Designing a nanobody against an RrF2 family regulator

The target is an RrF2 family transcriptional regulator from Raoultibacter.

Target sequence: MRIKATIDYAIRAVLYLAVKGEQCSSREISEAMHIPRDLLVQIAIRLRQASILAAQSGKYGGYSLMKKPADITLYDVVSAMEDEPALPGQDSFCEVTDKGAAELVVGTYQMLQTGLEKSLASTTIEQIAEKKAIPQPEFATA

Starting nanobody, numbered sequentially along the chain: QVQLQESGGGLVQPGGSLRLSCAASGTIDDYYAMGWYRQAPGKERELVASINYRGIKDYAESVEGRFTISRDNVKNTLYLQMNSLKPEDTAMYYCRDFKTNSWGQGTQVTVSS

Predicted starting complex, target first:
Amino acid sequence: MRIKATIDYAIRAVLYLAVKGEQCSSREISEAMHIPRDLLVQIAIRLRQASILAAQSGKYGGYSLMKKPADITLYDVVSAMEDEPALPGQDSFCEVTDKGAAELVVGTYQMLQTGLEKSLASTTIEQIAEKKAIPQPEFATA
Amino acid sequence: QVQLQESGGGLVQPGGSLRLSCAASGTIDDYYAMGWYRQAPGKERELVASINYRGIKDYAESVEGRFTISRDNVKNTLYLQMNSLKPEDTAMYYCRDFKTNSWGQGTQVTVSS
Repeated sequence: MRIKATIDYAIRAVLYLAVKGEQCSSREISEAMHIPRDLLVQIAIRLRQASILAAQSGKYGGYSLMKKPADITLYDVVSAMEDEPALPGQDSFCEVTDKGAAELVVGTYQMLQTGLEKSLASTTIEQIAEKKAIPQPEFATA
Repeated sequence: QVQLQESGGGLVQPGGSLRLSCAASGTIDDYYAMGWYRQAPGKERELVASINYRGIKDYAESVEGRFTISRDNVKNTLYLQMNSLKPEDTAMYYCRDFKTNSWGQGTQVTVSS
């Protein structure tokens, strides 16, 4: 399983800003974190819409975090970059004729999706930036 | 929970000034991020000014040099000083707290002769 490239780059950008604790240019972030500059601009638009980044215009402009690193979770960053759940939902199985089997698969995916979301929501940007212990994944139970 | 109430809007001539206030009820961190948005009729709500958790202020290009965001942590109040007002500044202005994602009800600013 691989993390989508735009999610990886978004996490890199947010972590860099958290470590620096100040406004950084797109060039600085791109060079420091090895993120394609054009892609960083597109990622930043989404992170601004999610109120994770602030952007300052002008020749001395750049990016800064909107919120404290302690108030930004991995779930917030992933959600800003992703429109769809990682796992298929109930709608993907509406045409399955064996309804009992469909319920088992849907229930399993819901449990795994909830566990993933809970794990992401329990990990803050502050924890990662300060190299603190990251909470272990926890799966939802039925 | 944070409750936000904007005030200070009104009718003003071009070139005039207004100061908007956003009173917060409840407890707000001294370093927390807040901002002002505006929405003109038929347009999407847009960010006007923000102050992030470290106190870094950000302004929309259309208001830079004319508007000043500030906050008073003793009164739990966010301000927007609006100078050199133009007709295109006419909008409903909203206060937002980014930690709780809370919005105020808005205050109308109308700039016309």

Every structure and outcome here is a computed prediction, not a laboratory measurement.

Would you expect changing binder Ile28 to Thr and Arg54 to Gln to help engage the target? Yes, the prediction improves. Position 28 in CDR1 makes no steady contact either way. In CDR2, Gln54 keeps arginine's hydrogen bond to the backbone of target Gly21 but gives up its packing there. Neither replacement can take sole credit. This variant becomes the reference, the design we build on and compare against.

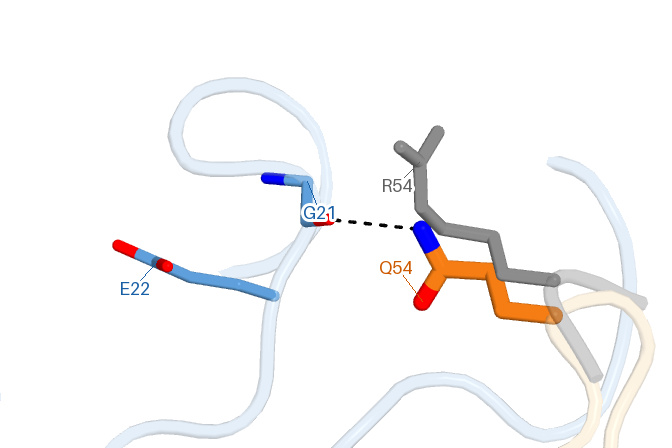
Arg54 to Gln near target Gly21 and Glu22, with old side chains gray, new ones orange and target residues blue. Here and below, any dashes link polar atoms that lie close in one sampled model; the text counts only contacts that most of the models share.

Does binder Asp58 to Leu enhance affinity, reduce it or leave it alone? It sharply reduces predicted affinity. In the reference, this CDR2 aspartate forms a salt bridge with target Arg48. Leucine has no charge to offer, which may be why no reliable complex emerges. We keep Asp58.

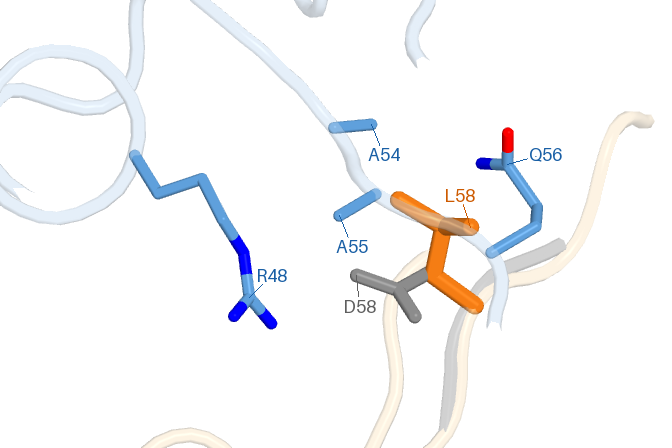
Asp58 to Leu, overlaid on the reference pose, with target Arg48, Ala54, Ala55 and Gln56.

With binder Tyr53 to Ile, is binding tightened or loosened? Greatly loosened, in the model. The CDR2 tyrosine lies against target Leu65, Lys67 and Lys68 and forms a backbone-to-backbone hydrogen bond with Met66. Isoleucine retains only the lysine contacts, despite new contacts elsewhere with target Arg48, Ser51 and Ala54. A short, branched side chain seems a poor substitute for the flat ring, so Tyr53 stays.

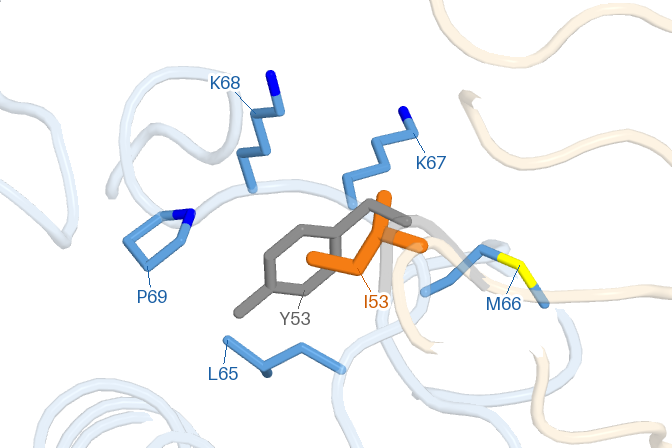
Tyr53 to Ile beside target Leu65 through Pro69.

Could binder Tyr31 to Phe with Gln54 to Ser boost binding? No, predicted binding falls. Neither residue at CDR1 position 31 makes steady contact, while serine, perhaps too short, loses the bond to target Gly21. Binder Tyr32 gains contacts with target Lys67, Lys68 and Asp71, and binder Lys99 leaves Asp71. We cannot apportion blame, and keep neither replacement.

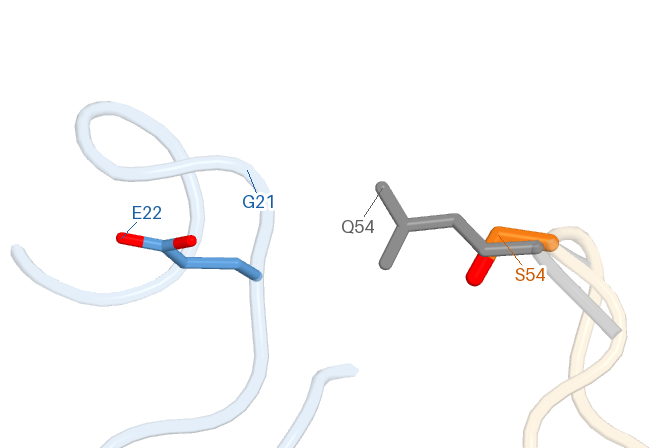
Gln54 to Ser near target Gly21 and Glu22.

What does binder Tyr53 to Gln do to binding? It is predicted to become much weaker, with no dependable placement on the target. Glutamine can form hydrogen bonds but lacks a broad face to lay against target Leu65 and the hydrocarbon stems of the lysines. The reference stands.

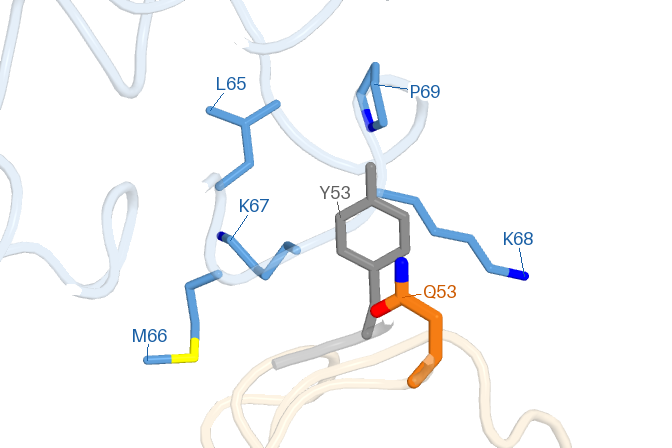
Tyr53 to Gln, overlaid on the reference pose, with target Leu65 through Pro69.

Should binder Tyr53 to Arg together with Phe98 to Tyr help engagement? No, it should hinder it badly, and the modelled arrangement becomes uncertain. Arginine would bring positive charge beside target Lys67 and Lys68. Tyrosine adds a hydroxyl where Phe98, in CDR3, rests on target Ser51, Met66 and Lys67. Either could contribute, and both are dropped.

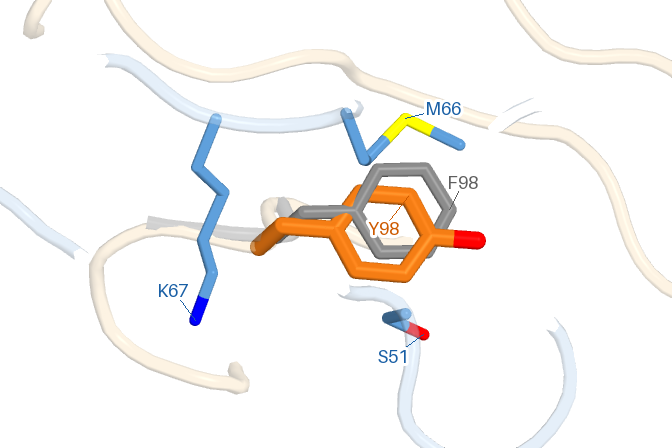
Phe98 to Tyr, overlaid on the reference pose, with target Ser51, Met66 and Lys67.

How would you classify the effect of binder Asn52 to Arg on affinity? As a large predicted reduction. This CDR2 asparagine hydrogen-bonds to target Ser64 and the Leu65 backbone while touching Met66. The much longer arginine probably cannot reproduce that close fit, and the model finds no convincing pose. Asn52 remains.

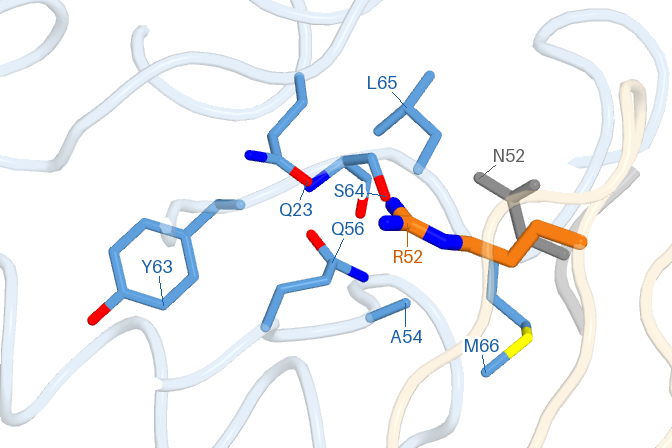
Asn52 to Arg, overlaid on the reference pose, with target Gln56 and Tyr63 through Met66 among its neighbours.

Does binder Ala33 to Met tighten or loosen the complex? It loosens it greatly, by the prediction. The small CDR1 alanine sits against target Met66, and with methionine the binder has no trustworthy position. There is probably too little room for a longer side chain, even a hydrophobic one, so alanine stays.

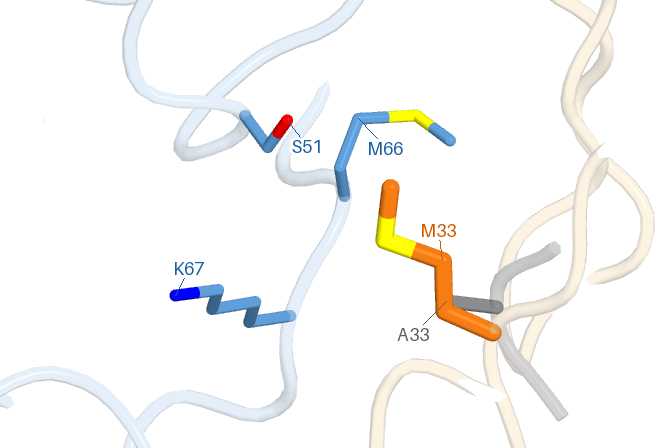
Ala33 to Met near target Ser51, Met66 and Lys67.

Might binder Tyr53 to Asp strengthen binding? No, computed binding drops steeply, leaving no clear docking arrangement. A negative charge near target Lys67 and Lys68 sounds attractive, but it apparently cannot make up for the ring's packing. We retain tyrosine.

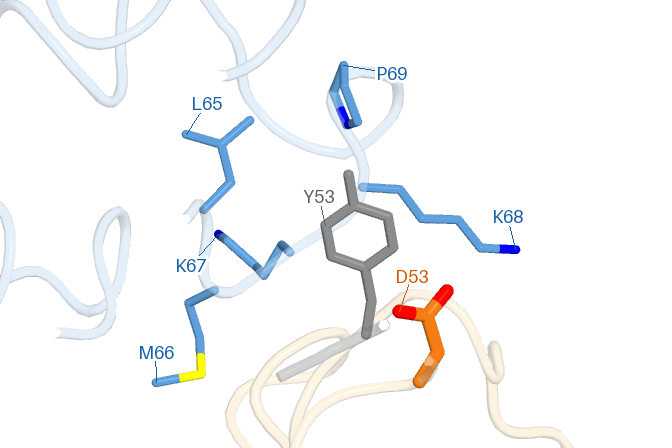
Tyr53 to Asp, overlaid on the reference pose, with target Leu65 through Pro69.

What follows from binder Tyr53 to Asn? Much weaker predicted binding, again without a reliable pose. Asparagine is about the size of aspartate but neutral, so the shared problem is plausibly too little surface to cover target Leu65 and the lysines. The reference is unchanged.

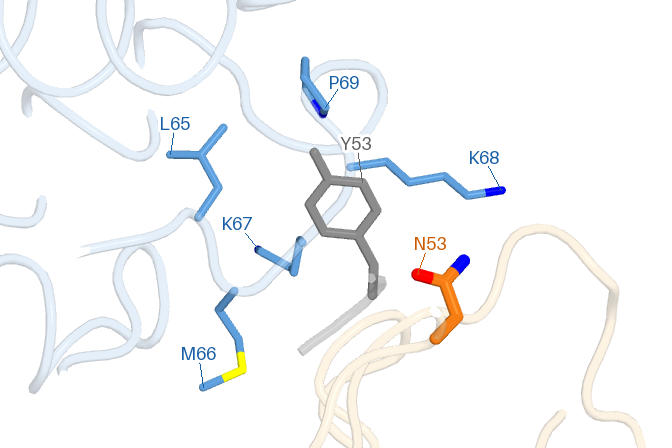
Tyr53 to Asn, overlaid on the reference pose, with target Leu65 through Pro69.

Would you expect binder Ala33 to Ser and Tyr53 to Ser to aid engagement? No, the prediction is far worse and the binder's placement unresolved. One replacement puts a hydroxyl beside hydrophobic target Met66, and the other removes the ring. Earlier variants make the ring the likelier cause, though Ser33 is untested alone. Neither is kept.

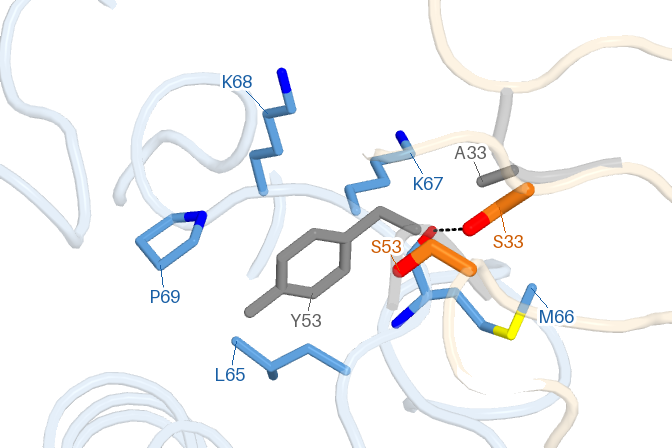
Ala33 to Ser and Tyr53 to Ser, with target Leu65 through Pro69.

Is binder Tyr53 to His with Ile56 to Leu favorable, unfavorable or neutral for affinity? Strongly unfavorable in the model, which settles on no credible complex. Histidine offers target Leu65 and the lysines a smaller, more polar ring, while leucine reshapes the CDR2 side chain that meets target Gln56. This variant cannot separate the two effects and is set aside.

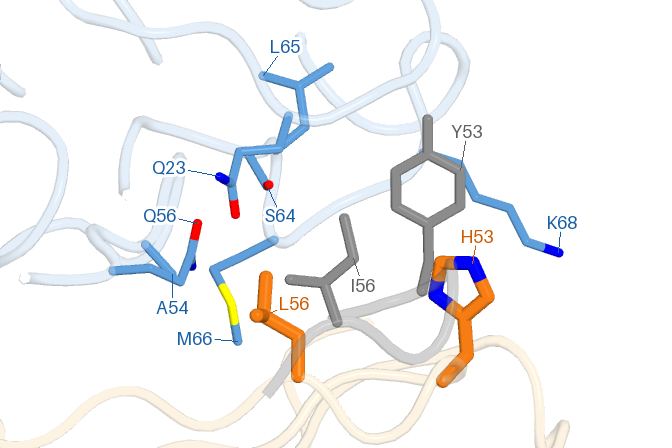
Tyr53 to His and Ile56 to Leu, with nearby target residues including Gln56, Leu65, Met66 and Lys68.

With binder Ile56 to Leu alone, is binding tighter or looser? Tighter, the model suggests. Leucine still rests against target Gln56, and the backbone of binder Lys57 gains a hydrogen bond to that same residue. Moving the side chain's branch outward may let the backbone settle closer. This also points to histidine as the previous variant's problem. The Leu56 variant becomes the reference.

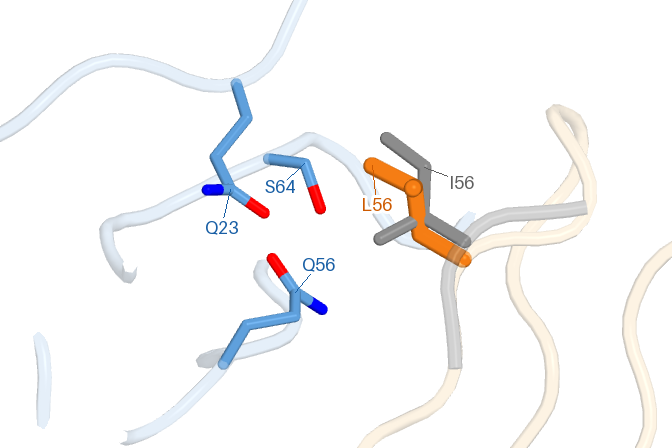
Ile56 to Leu with target Gln23, Gln56 and Ser64.

Could binder Phe98 to Asp boost binding? No, predicted binding stays about level. Aspartate keeps contact with target Met66, loses Lys67 and hydrogen-bonds to Ser51, while binder Arg96 loses its own bond to Ser51. In the framework, binder Arg45 and Leu47 gain backbone bonds to target Gln49, and Leu47 touches Arg48. Gains and losses seem to cancel, so the reference holds, although this ring looks dispensable.

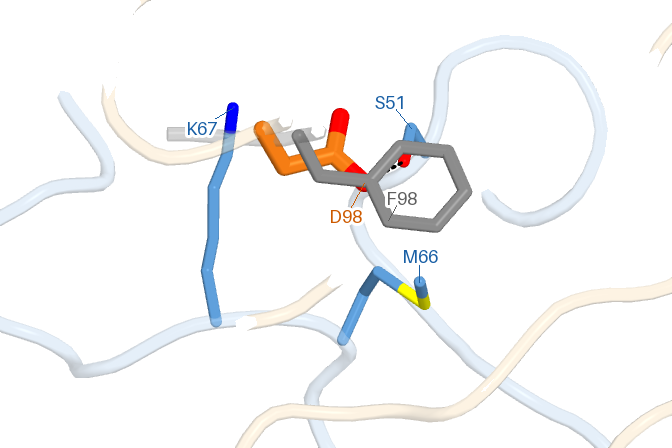
Phe98 to Asp with target Ser51, Met66 and Lys67.

What consequence does binder Phe98 to Ala have? Binding is predicted to strengthen. Alanine still touches target Met66, and its backbone now hydrogen-bonds to Lys67. Its packing on target Ser51 and Lys67 goes, as does binder Arg96's bond to Ser51, but binder Tyr37 and Arg45 gain hydrogen bonds to target Gln49. Less bulk may let the framework approach without the cost of placing aspartate's charge beside Met66. This variant is now the reference.

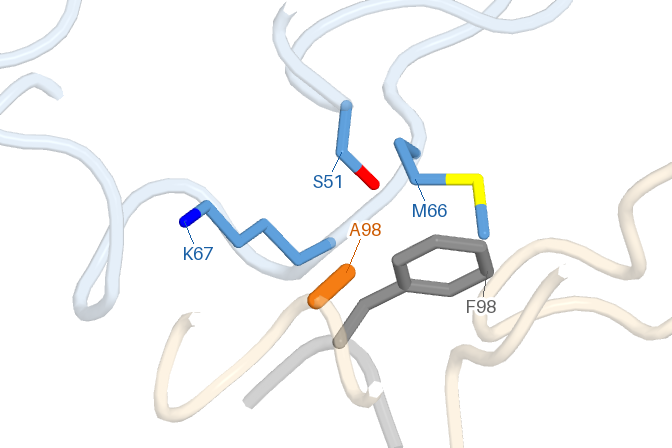
Phe98 to Ala with target Ser51, Met66 and Lys67.

Should binder Asn52 to Tyr with Tyr53 to Glu help the binder engage? No, engagement is predicted to suffer severely, with no secure pose. Asparagine's bonds to target Ser64 and Leu65 are put at risk by a bulky ring, while the ring next door gives way to a flexible acid. Either might suffice to explain the result, and we keep neither.

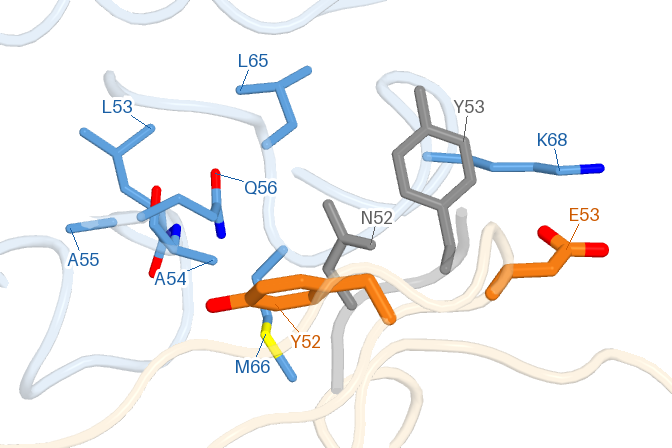
Asn52 to Tyr and Tyr53 to Glu, overlaid on the reference pose, with target residues including Gln56, Leu65, Met66 and Lys68.

Where would you place binder Tyr53 to Trp with Ala98 to Arg: raising affinity, lowering it or neither? Lowering it greatly, as computed, with the complex left uncertain. Tryptophan may be too large for tyrosine's site along target Leu65 to Lys68, and arginine brings bulk and positive charge near target Lys67. We cannot tell which matters more, and both are discarded.

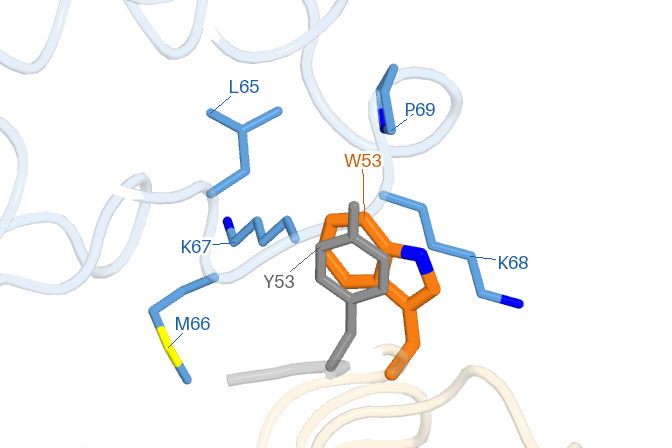
Tyr53 to Trp beside target Leu65 through Pro69.

The best design therefore carries Ile28 to Thr, Arg54 to Gln, Ile56 to Leu and Phe98 to Ala. It is predicted to be far better than the start, with a confidently modelled interface.

Final sequence: QVQLQESGGGLVQPGGSLRLSCAASGTTDDYYAMGWYRQAPGKERELVASINYQGLKDYAESVEGRFTISRDNVKNTLYLQMNSLKPEDTAMYYCRDAKTNSWGQGTQVTVSS

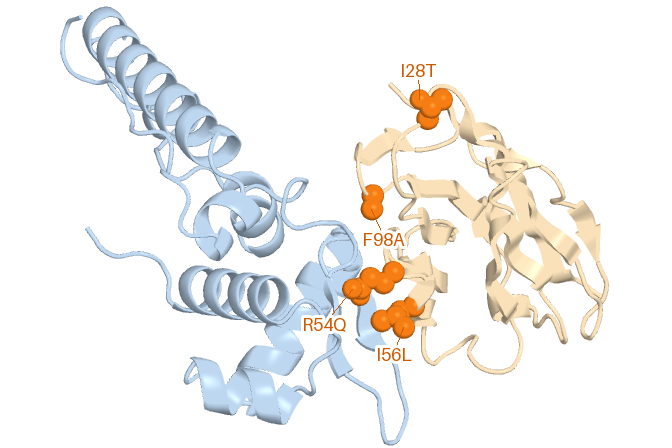
The final complex, with the target pale blue, the binder pale orange and side chains that differ from the start as orange spheres.

So what does this target want? The predictions favor a close fit around its Leu65 to Lys68 stretch, with binder Ala33, Ser50, Asn52, Tyr53 and Ala98 gathered around target Met66. They favor small side chains at 33 and 98, a compact hydrogen-bonding amide at 52, and tyrosine at 53, where every variant with a substitute fares far worse.

Around that core, they favor an acid at binder 58 for target Arg48, leucine at 56 against target Gln56 and, less certainly, glutamine at 54 to reach target Gly21. In the final model, binder Tyr37, Arg45, Leu47 and Arg96 also hold target Gln49, while binder Tyr31 and Lys99 meet target Asp71, though their individual importance is unsettled. The predictions argue against adding bulk at 33 or 52, removing the charge at 58, or trading the ring at 53 for a hoped-for salt bridge.